Designing a minibinder for ribosomal protein uL18

A tyrosine stands out from a small sheet on the target, large ribosomal subunit protein uL18 from Ignavibacteria, with a second tyrosine and a short loop nearby. A 75-residue minibinder lays its second and third helices across this surface. All structures and binding effects here are computed rather than measured, and may be mistaken.

Target sequence: MIKREKNVRLRSKIKIRKKISGVSNKPRMTVYRSLNNVYAQLIDDLKGNTLASASSLSKELKEELLKSKGKISKSKLVGILLAKKALQKNISEVVFDRNGYRYHGRIKAIADGAREGGLKF

Starting binder: PMSMPEKKREFDRLRRQAQALVQAARERGVSRAMRREAKRLVYRLRDVLWQSADRALNDRIIPVMGQLERIQFAQ

Co-folded model of the target and the binder:
Amino acid sequence: MIKREKNVRLRSKIKIRKKISGVSNKPRMTVYRSLNNVYAQLIDDLKGNTLASASSLSKELKEELLKSKGKISKSKLVGILLAKKALQKNISEVVFDRNGYRYHGRIKAIADGAREGGLKF
Amino acid sequence: PMSMPEKKREFDRLRRQAQALVQAARERGVSRAMRREAKRLVYRLRDVLWQSADRALNDRIIPVMGQLERIQFAQ
Repeated sequence: MIKREKNVRLRSKIKIRKKISGVSNKPRMTVYRSLNNVYAQLIDDLKGNTLASASSLSKELKEELLKSKGKISKSKLVGILLAKKALQKNISEVVFDRNGYRYHGRIKAIADGAREGGLKF
Repeated sequence: PMSMPEKKREFDRLRRQAQALVQAARERGVSRAMRREAKRLVYRLRDVLWQSADRALNDRIIPVMGQLERIQFAQ
């Protein structure tokens, strides 16, 4: 069912990857990529809570998403928005979790946007 | 905030609605109303995704969103 990139992400060794963890002052920034959208969230794994989130469906990005072209540009906007929300909560450092995706394309763009927006990782 | 069992049940409800919509689209083709319903379900699944810190649940949510997006953006 899952494509090559998704299959590798999900577990070539049939194991759930759980090596990257976050806490409230240095949360885990994780990403998901669907067919047409990207999603990013900051997670406190100790409490099991999402501290902040952003996606290509976020209302805050509606105008800029309409003007942007291509999934890469839109993914960068998502990263910038997530960083803005993080800084508003006094979160400046995160642990980046690729969630099994390769570090390129839309995933890299989210990370680039988050760094440009002020997150350290 | 919903407990983890509650989040899983909400996902199961939405997944069943998504499956019914996907099947209807296969049988009758995609209508404008189906595209609107697919979009609505994508937003509802996004809300579950954001309330969930559980990797396994989130990995189950994403493929369902992809199926709905295929309907949402059908010609």

Each variant makes swaps in the incumbent, the best binder so far.

Variant 1. Q: Binder L49, in helix 2, rests against target Y32 and Y39. Is the binder improved by L49->Q? A: It appears not; predicted binding worsens greatly. The glutamine hydrogen-bonds to target Q41 but leaves both tyrosines, suggesting that polar bonds cannot replace nonpolar cover for these rings.

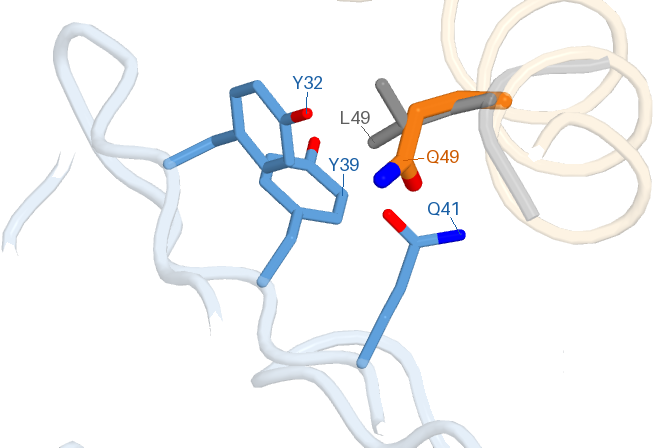
L49->Q, with the old side chain gray, the new one orange, and target Y32, Y39 and Q41 blue. These views use one predicted model apiece and draw its polar contacts as dashes; a bond that most other predictions lack is treated as absent in the text.

Variant 2. Q: Binder L49 covers the tyrosines, W50 lies along target S53 to S55, and E69 hydrogen-bonds to target S34 through N37. Choose one label for L49->A + W50->K + E69->N: beneficial, detrimental, or neutral. A: Strongly detrimental, by prediction. No reliable bound arrangement emerges, perhaps because three contact points change together.

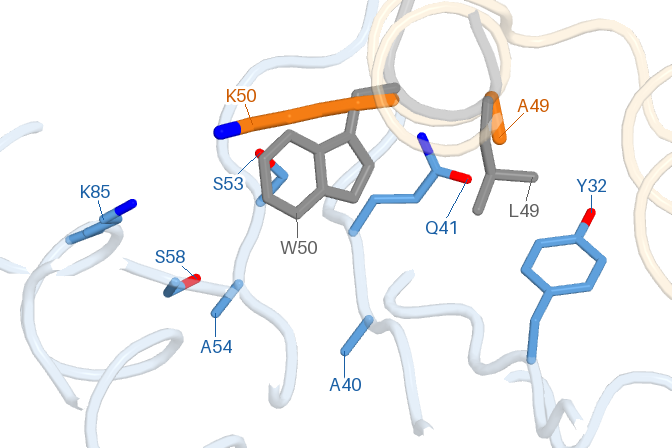
W50->K + L49->A, overlaid on the incumbent's pose, near target Y32, Q41 and S53.

Variant 3. Q: In helix 3, binder D59 grazes target Y32 and N99, M65 meets target Y39, and E69 holds the loop. How does D59->N + M65->A + E69->D affect binding strength? A: Predicted strength decreases. N59 bonds to target N99, but A65 hardly reaches the tyrosine and D69 bonds only to target N37. Either shortened side chain could be responsible.

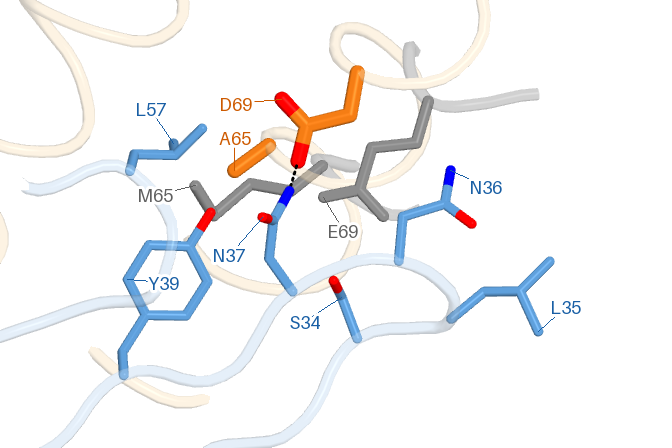
E69->D + M65->A beside target S34 through N37 and Y39.

Variant 4. Q: In helix 3, binder P63 has no lasting target contact and G66 just brushes target L35. Is the binder improved by P63->A + G66->Y? A: It appears so; predicted binding improves, and this becomes the incumbent. Y66 lies against target S34 and L35. Removing proline may steady the helix, and replacing glycine may add stability or useful contact, but these effects are not separated.

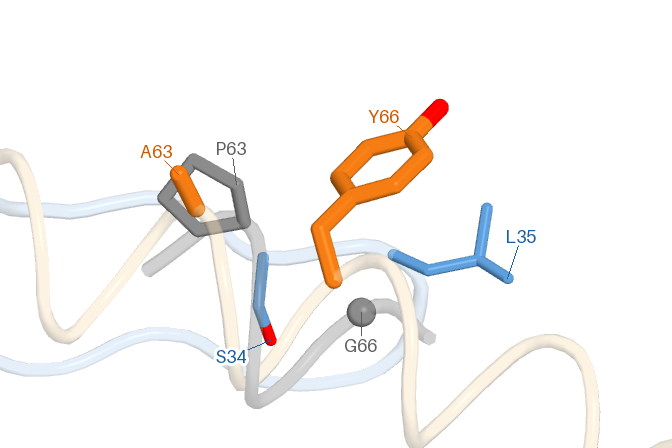
G66->Y + P63->A with target S34 and L35.

Variant 5. Q: Binder Y66 leans on target S34 and L35. Is Y66->E beneficial, detrimental, or neutral? A: About neutral in the prediction, so Y66 stays. Glutamate touches the same pair, which suggests that an aromatic ring is unnecessary here.

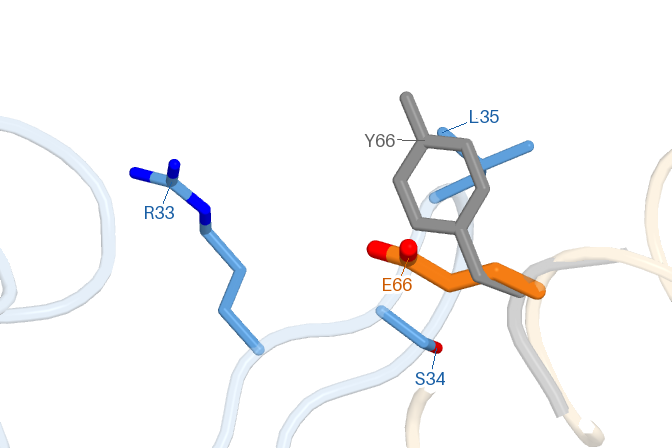
Y66->E beside target R33, S34 and L35.

Variant 6. Q: Binder W50, in helix 2, spreads over target Y39, Q41 and S53 to S55, with a backbone bond to target T50. Identify the impact of W50->E on binding strength. A: Predicted strength increases, and the swap is kept. E50 touches only target S53, while binder S52 takes over the T50 bond and R46 gains one to the target L57 backbone. The neighbors may settle better without the bulky ring, though the contacts do not fully explain the gain.

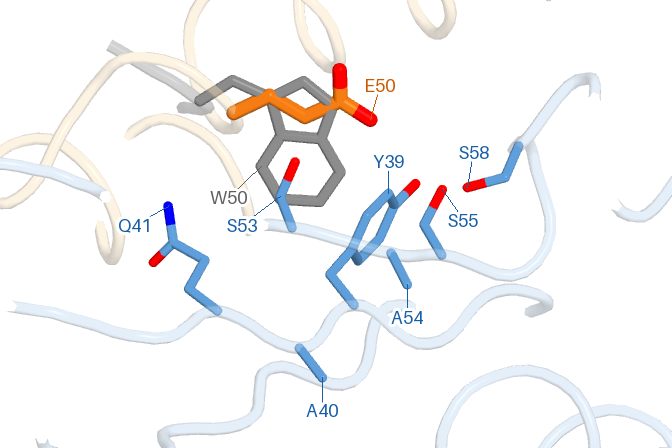
W50->E near target Y39, Q41 and S53 to S55.

Variant 7. Q: Binder R46, in helix 2, lies against target Y39 and L57, while E69 bonds to target S34 through N37. Is the binder improved by R46->E + E69->D? A: It appears not; modelled binding worsens sharply. D69 keeps the same partners, and E46 trades the L57 backbone bond for one to target S55. Contacts explain little here; charge reversal or aspartate's shorter reach may be the cost.

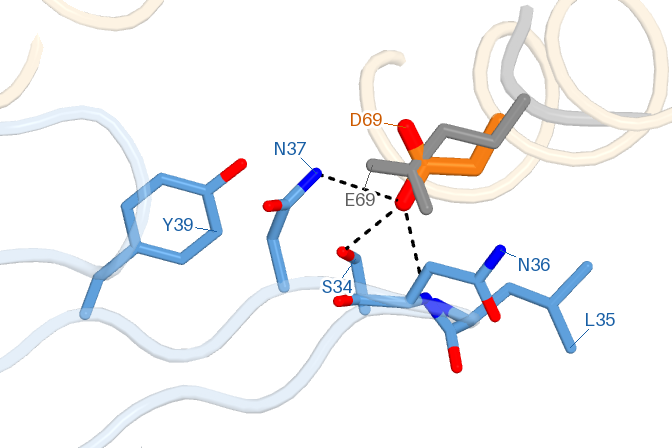
E69->D with target S34 through N37 and Y39.

Variant 8. Q: In helix 3, binder N58 hydrogen-bonds to target Y32 and Q41, and F73 touches target N36. Choose a label for N58->V + F73->Y: beneficial, detrimental, or neutral. A: Detrimental, as computed. Y73 preserves its contact, while V58 still meets target Y32 but forms neither bond. That loss is the likelier cause, although it is not isolated.

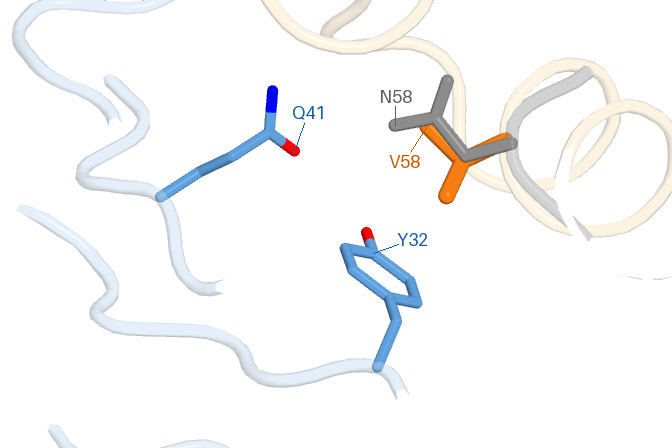
N58->V beside target Y32 and Q41.

Variant 9. Q: Binder V42 skims target Y39 and L57, N58 bonds to target Y32 and Q41, and I62 nestles among target Y32, S34 and Y39. What does V42->L + N58->I + I62->W do to binding strength? A: Predicted strength falls steeply. L42 reaches target L57, but I58 loses the hydrogen bonds and W62 retains only target Y32. Tryptophan may be too bulky for this space, compounding the polar loss.

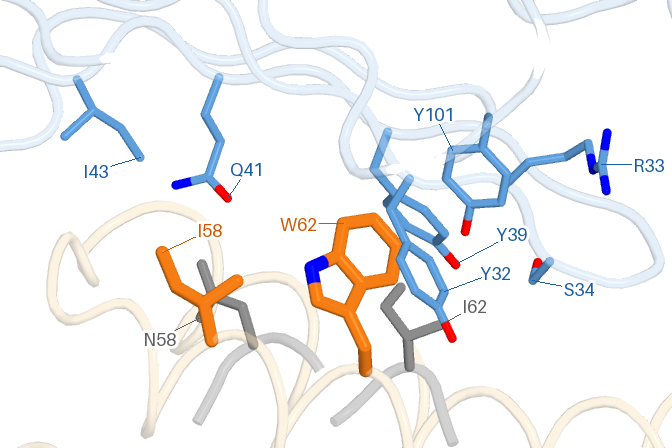
I62->W + N58->I among target Y32, S34, Y39 and Q41.

Variant 10. Q: Binder R46 contacts target Y39 and L57 and bonds to the latter's backbone. Is the binder improved by R46->K? A: It appears not; predicted binding hardly changes, and the incumbent stands. Lysine keeps only the packing against target L57, so the backbone bond seems dispensable.

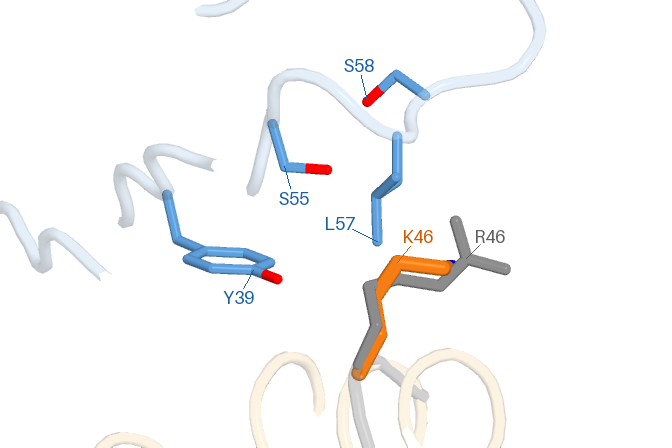
R46->K near target Y39, S55 and L57.

Variant 11. Q: Binder R28, in helix 1, has no regular target partner, while R46 meets target Y39 and L57. Is R28->Q + R46->K beneficial, detrimental, or neutral? A: Roughly neutral by prediction, and neither swap is kept. Q28 stays out of the interface and K46 touches both target residues. One long, positive side chain apparently substitutes for another.

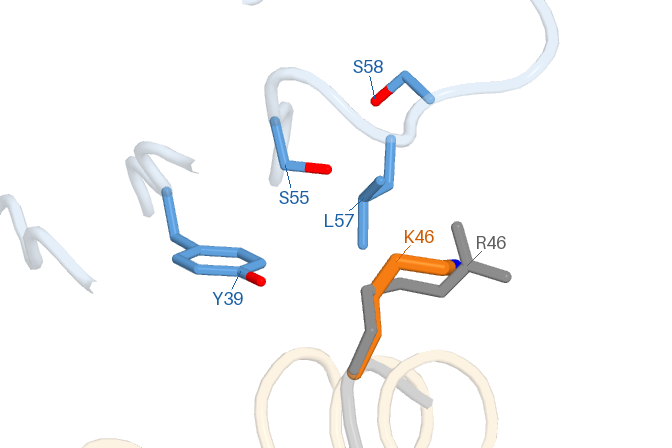
R46->K with target Y39, L57 and S58.

Variant 12. Q: Binder R55, in helix 3, forms salt bridges with target D45 and D97 and bonds to the target I20 backbone, close to positive target K19 and R28. Binder Y66 covers target S34 and L35. Identify the impact of R55->K + Y66->A. A: Predicted binding strength is essentially unaffected, and the incumbent stays. K55 bonds to target N99 instead, and A66 only grazes the loop. Neither the salt bridges nor the ring seems essential, though opposing effects could cancel.

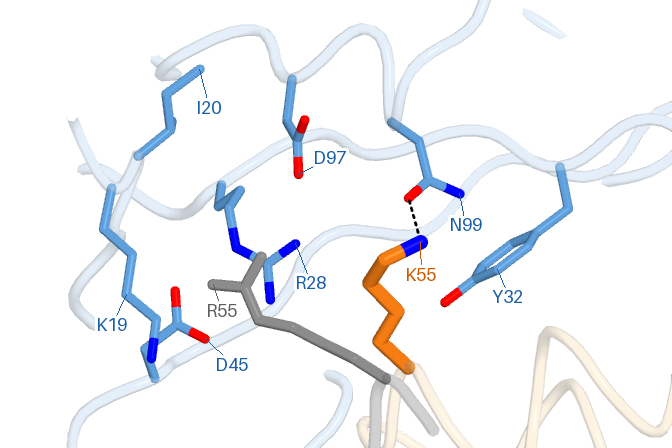
R55->K among target K19, R28, D45, D97 and N99.

Variant 13. Q: Binder R46 rests on target Y39 and L57, and E69 bonds to target S34, N37 and the backbone of L35 and N36. Is the binder improved by R46->M + E69->Y? A: It appears not; predicted binding is much worse. The complex is too uncertain for contacts to be read. Tyrosine probably cannot reproduce the carboxylate's bonds, and losing the charge at 46 may also matter.

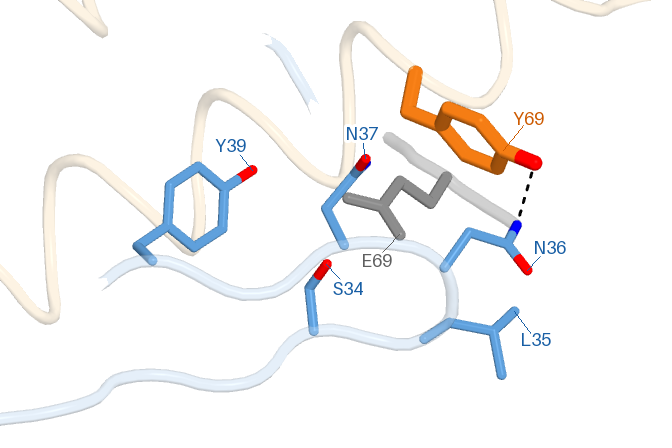
E69->Y beside target S34 through N37.

Variant 14. Q: Binder Y66 touches target S34 and L35, beside the loop bonds of E69. Label Y66->W + E69->H as beneficial, detrimental, or neutral. A: Highly detrimental in the prediction. W66 adds a bond to the target R33 backbone. H69 still bonds to target S34 and N37, but not to the backbone of L35 and N36. Backbone NH groups suit a carboxylate, so this loss is a plausible cause, though W66 may contribute.

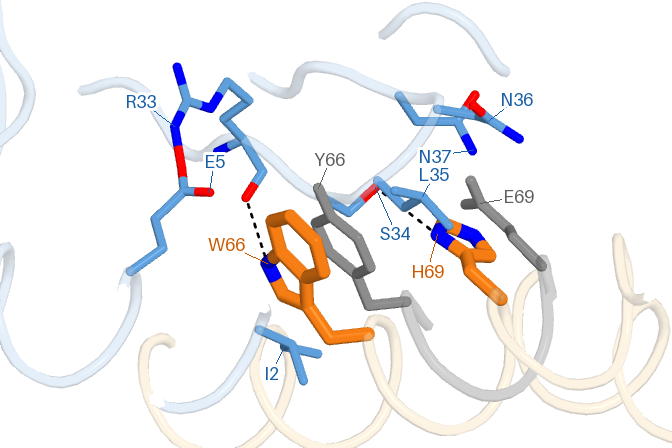
E69->H + Y66->W with target R33 through N37.

Variant 15. Q: Binder I62 meets target Y32, S34 and Y39, while Y66 and E69 engage the loop. How does I62->Y + Y66->V + E69->W affect binding strength? A: Computed strength decreases greatly. No dependable placement is found. Crowding at 62 and removal of the carboxylate at 69 are both possible reasons.

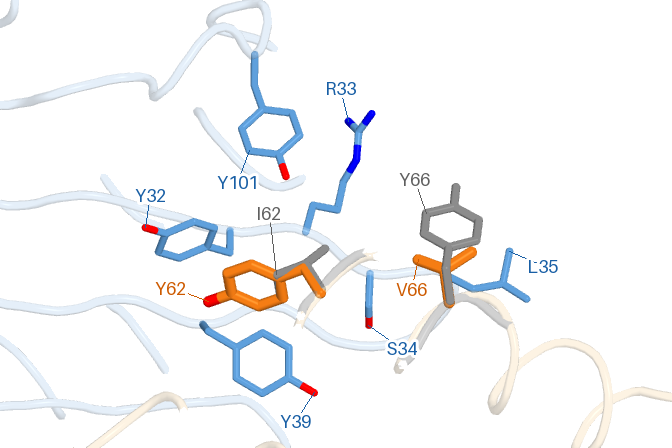
I62->Y + Y66->V, overlaid on the incumbent's pose, near target Y32, S34, L35 and Y39.

Variant 16. Q: Binder R46 touches target Y39 and L57, L49 touches target Y39, and Y66 touches target S34 and L35. Is the binder improved by R46->K + L49->I + Y66->K? A: It appears so; predicted binding improves, and all three swaps enter the incumbent. Both lysines preserve the packing, I49 reaches target Y32 as well as Y39, and binder R55 shifts from target R28 toward N99. Covering both tyrosines may help, but no single swap can take the credit.

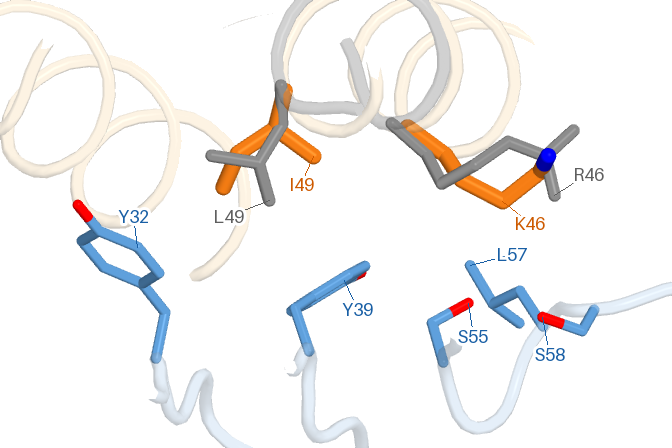
R46->K + L49->I with target Y32, Y39 and L57.

Variant 17. Q: Binder R28 lacks a steady partner, N58 hydrogen-bonds to target Y32, and K66 lies on target S34 and L35. Is R28->E + N58->S + K66->N beneficial, detrimental, or neutral? A: Detrimental, as modelled. E28 remains unengaged and N66 adds a bond to the target L35 backbone, but S58 touches target Y32 without bonding. Serine may be too short, though the other swaps could share the cost.

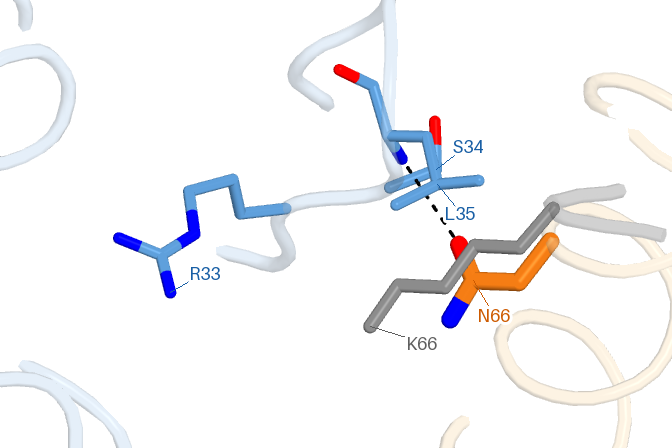
K66->N beside target R33, S34 and L35.

Variant 18. Q: Binder R55 bonds to target N99, and I62 sits among target Y32, S34 and Y39. Identify the impact of R55->H + I62->W. A: Predicted binding strength drops sharply. H55 moves to target R17, W62 keeps only target Y32, and binder K46 and I49 each lose a tyrosine contact. As in variant 9, the large ring may push its neighbors off the sheet.

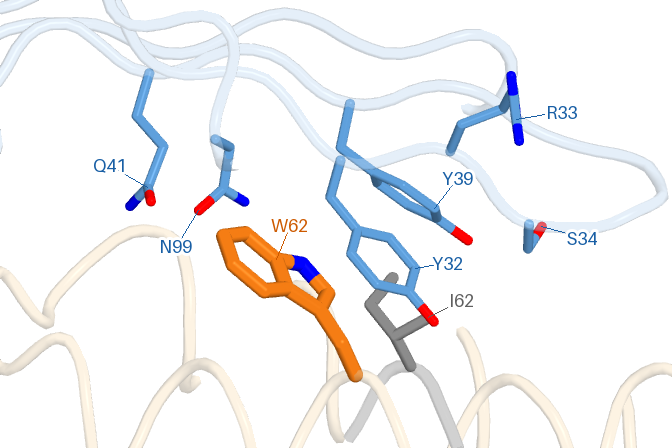
I62->W among target Y32, S34 and Y39.

Variant 19. Q: Binder I49 covers target Y32 and Y39, and its backbone bonds to target Q41. Is the binder improved by I49->M? A: It appears not; predicted binding is about the same, so I49 stays. Methionine keeps target Y39 and the backbone bond but loses Y32, suggesting that nonpolar character matters more than reaching both rings.

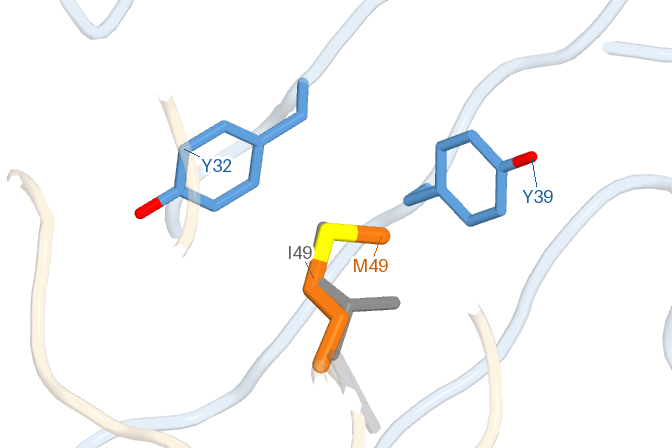
I49->M beside target Y32 and Y39.

The best design overall is variant 16, predicted to bind far better than the start. Its net changes are R46->K + L49->I + W50->E + P63->A + G66->K.

Final binder: PMSMPEKKREFDRLRRQAQALVQAARERGVSRAMRREAKRLVYRLKDVIEQSADRALNDRIIAVMKQLERIQFAQ

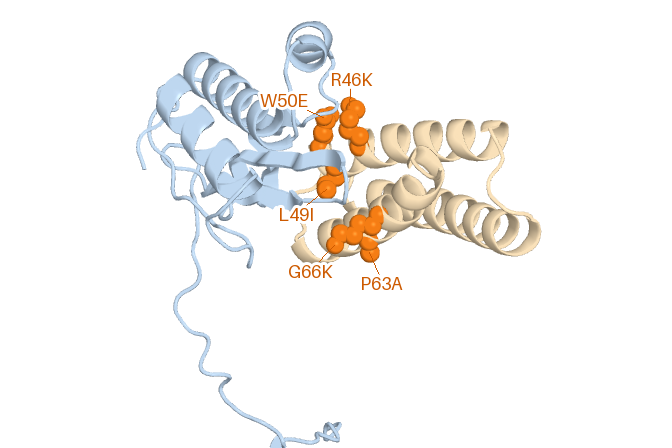
The final complex, with the target pale blue, the binder pale orange, and side chains that differ from the start as orange spheres.

The predictions favor a binder that covers target Y32 and Y39 with medium-sized nonpolar side chains: isoleucine, leucine or methionine at binder position 49, isoleucine at 62 and methionine at 65. Around that patch they favor binder E69, whose carboxylate holds target S34 through N37, and binder N58, which bonds to target Y32. Every variant altering 58, 62, 65 or 69 fares worse, although each also carries other swaps.

The edges are more forgiving. Binder position 46 accepts lysine or arginine against target L57, position 50 does better with glutamate than tryptophan, and position 66 tolerates quite different side chains. Replacing the proline and glycine of helix 3 together is also favored. The predictions argue against glutamine at 49 and, less directly, against large rings at 62, side chains that give up the hydrogen bond at 58, and shorter or aromatic replacements for E69.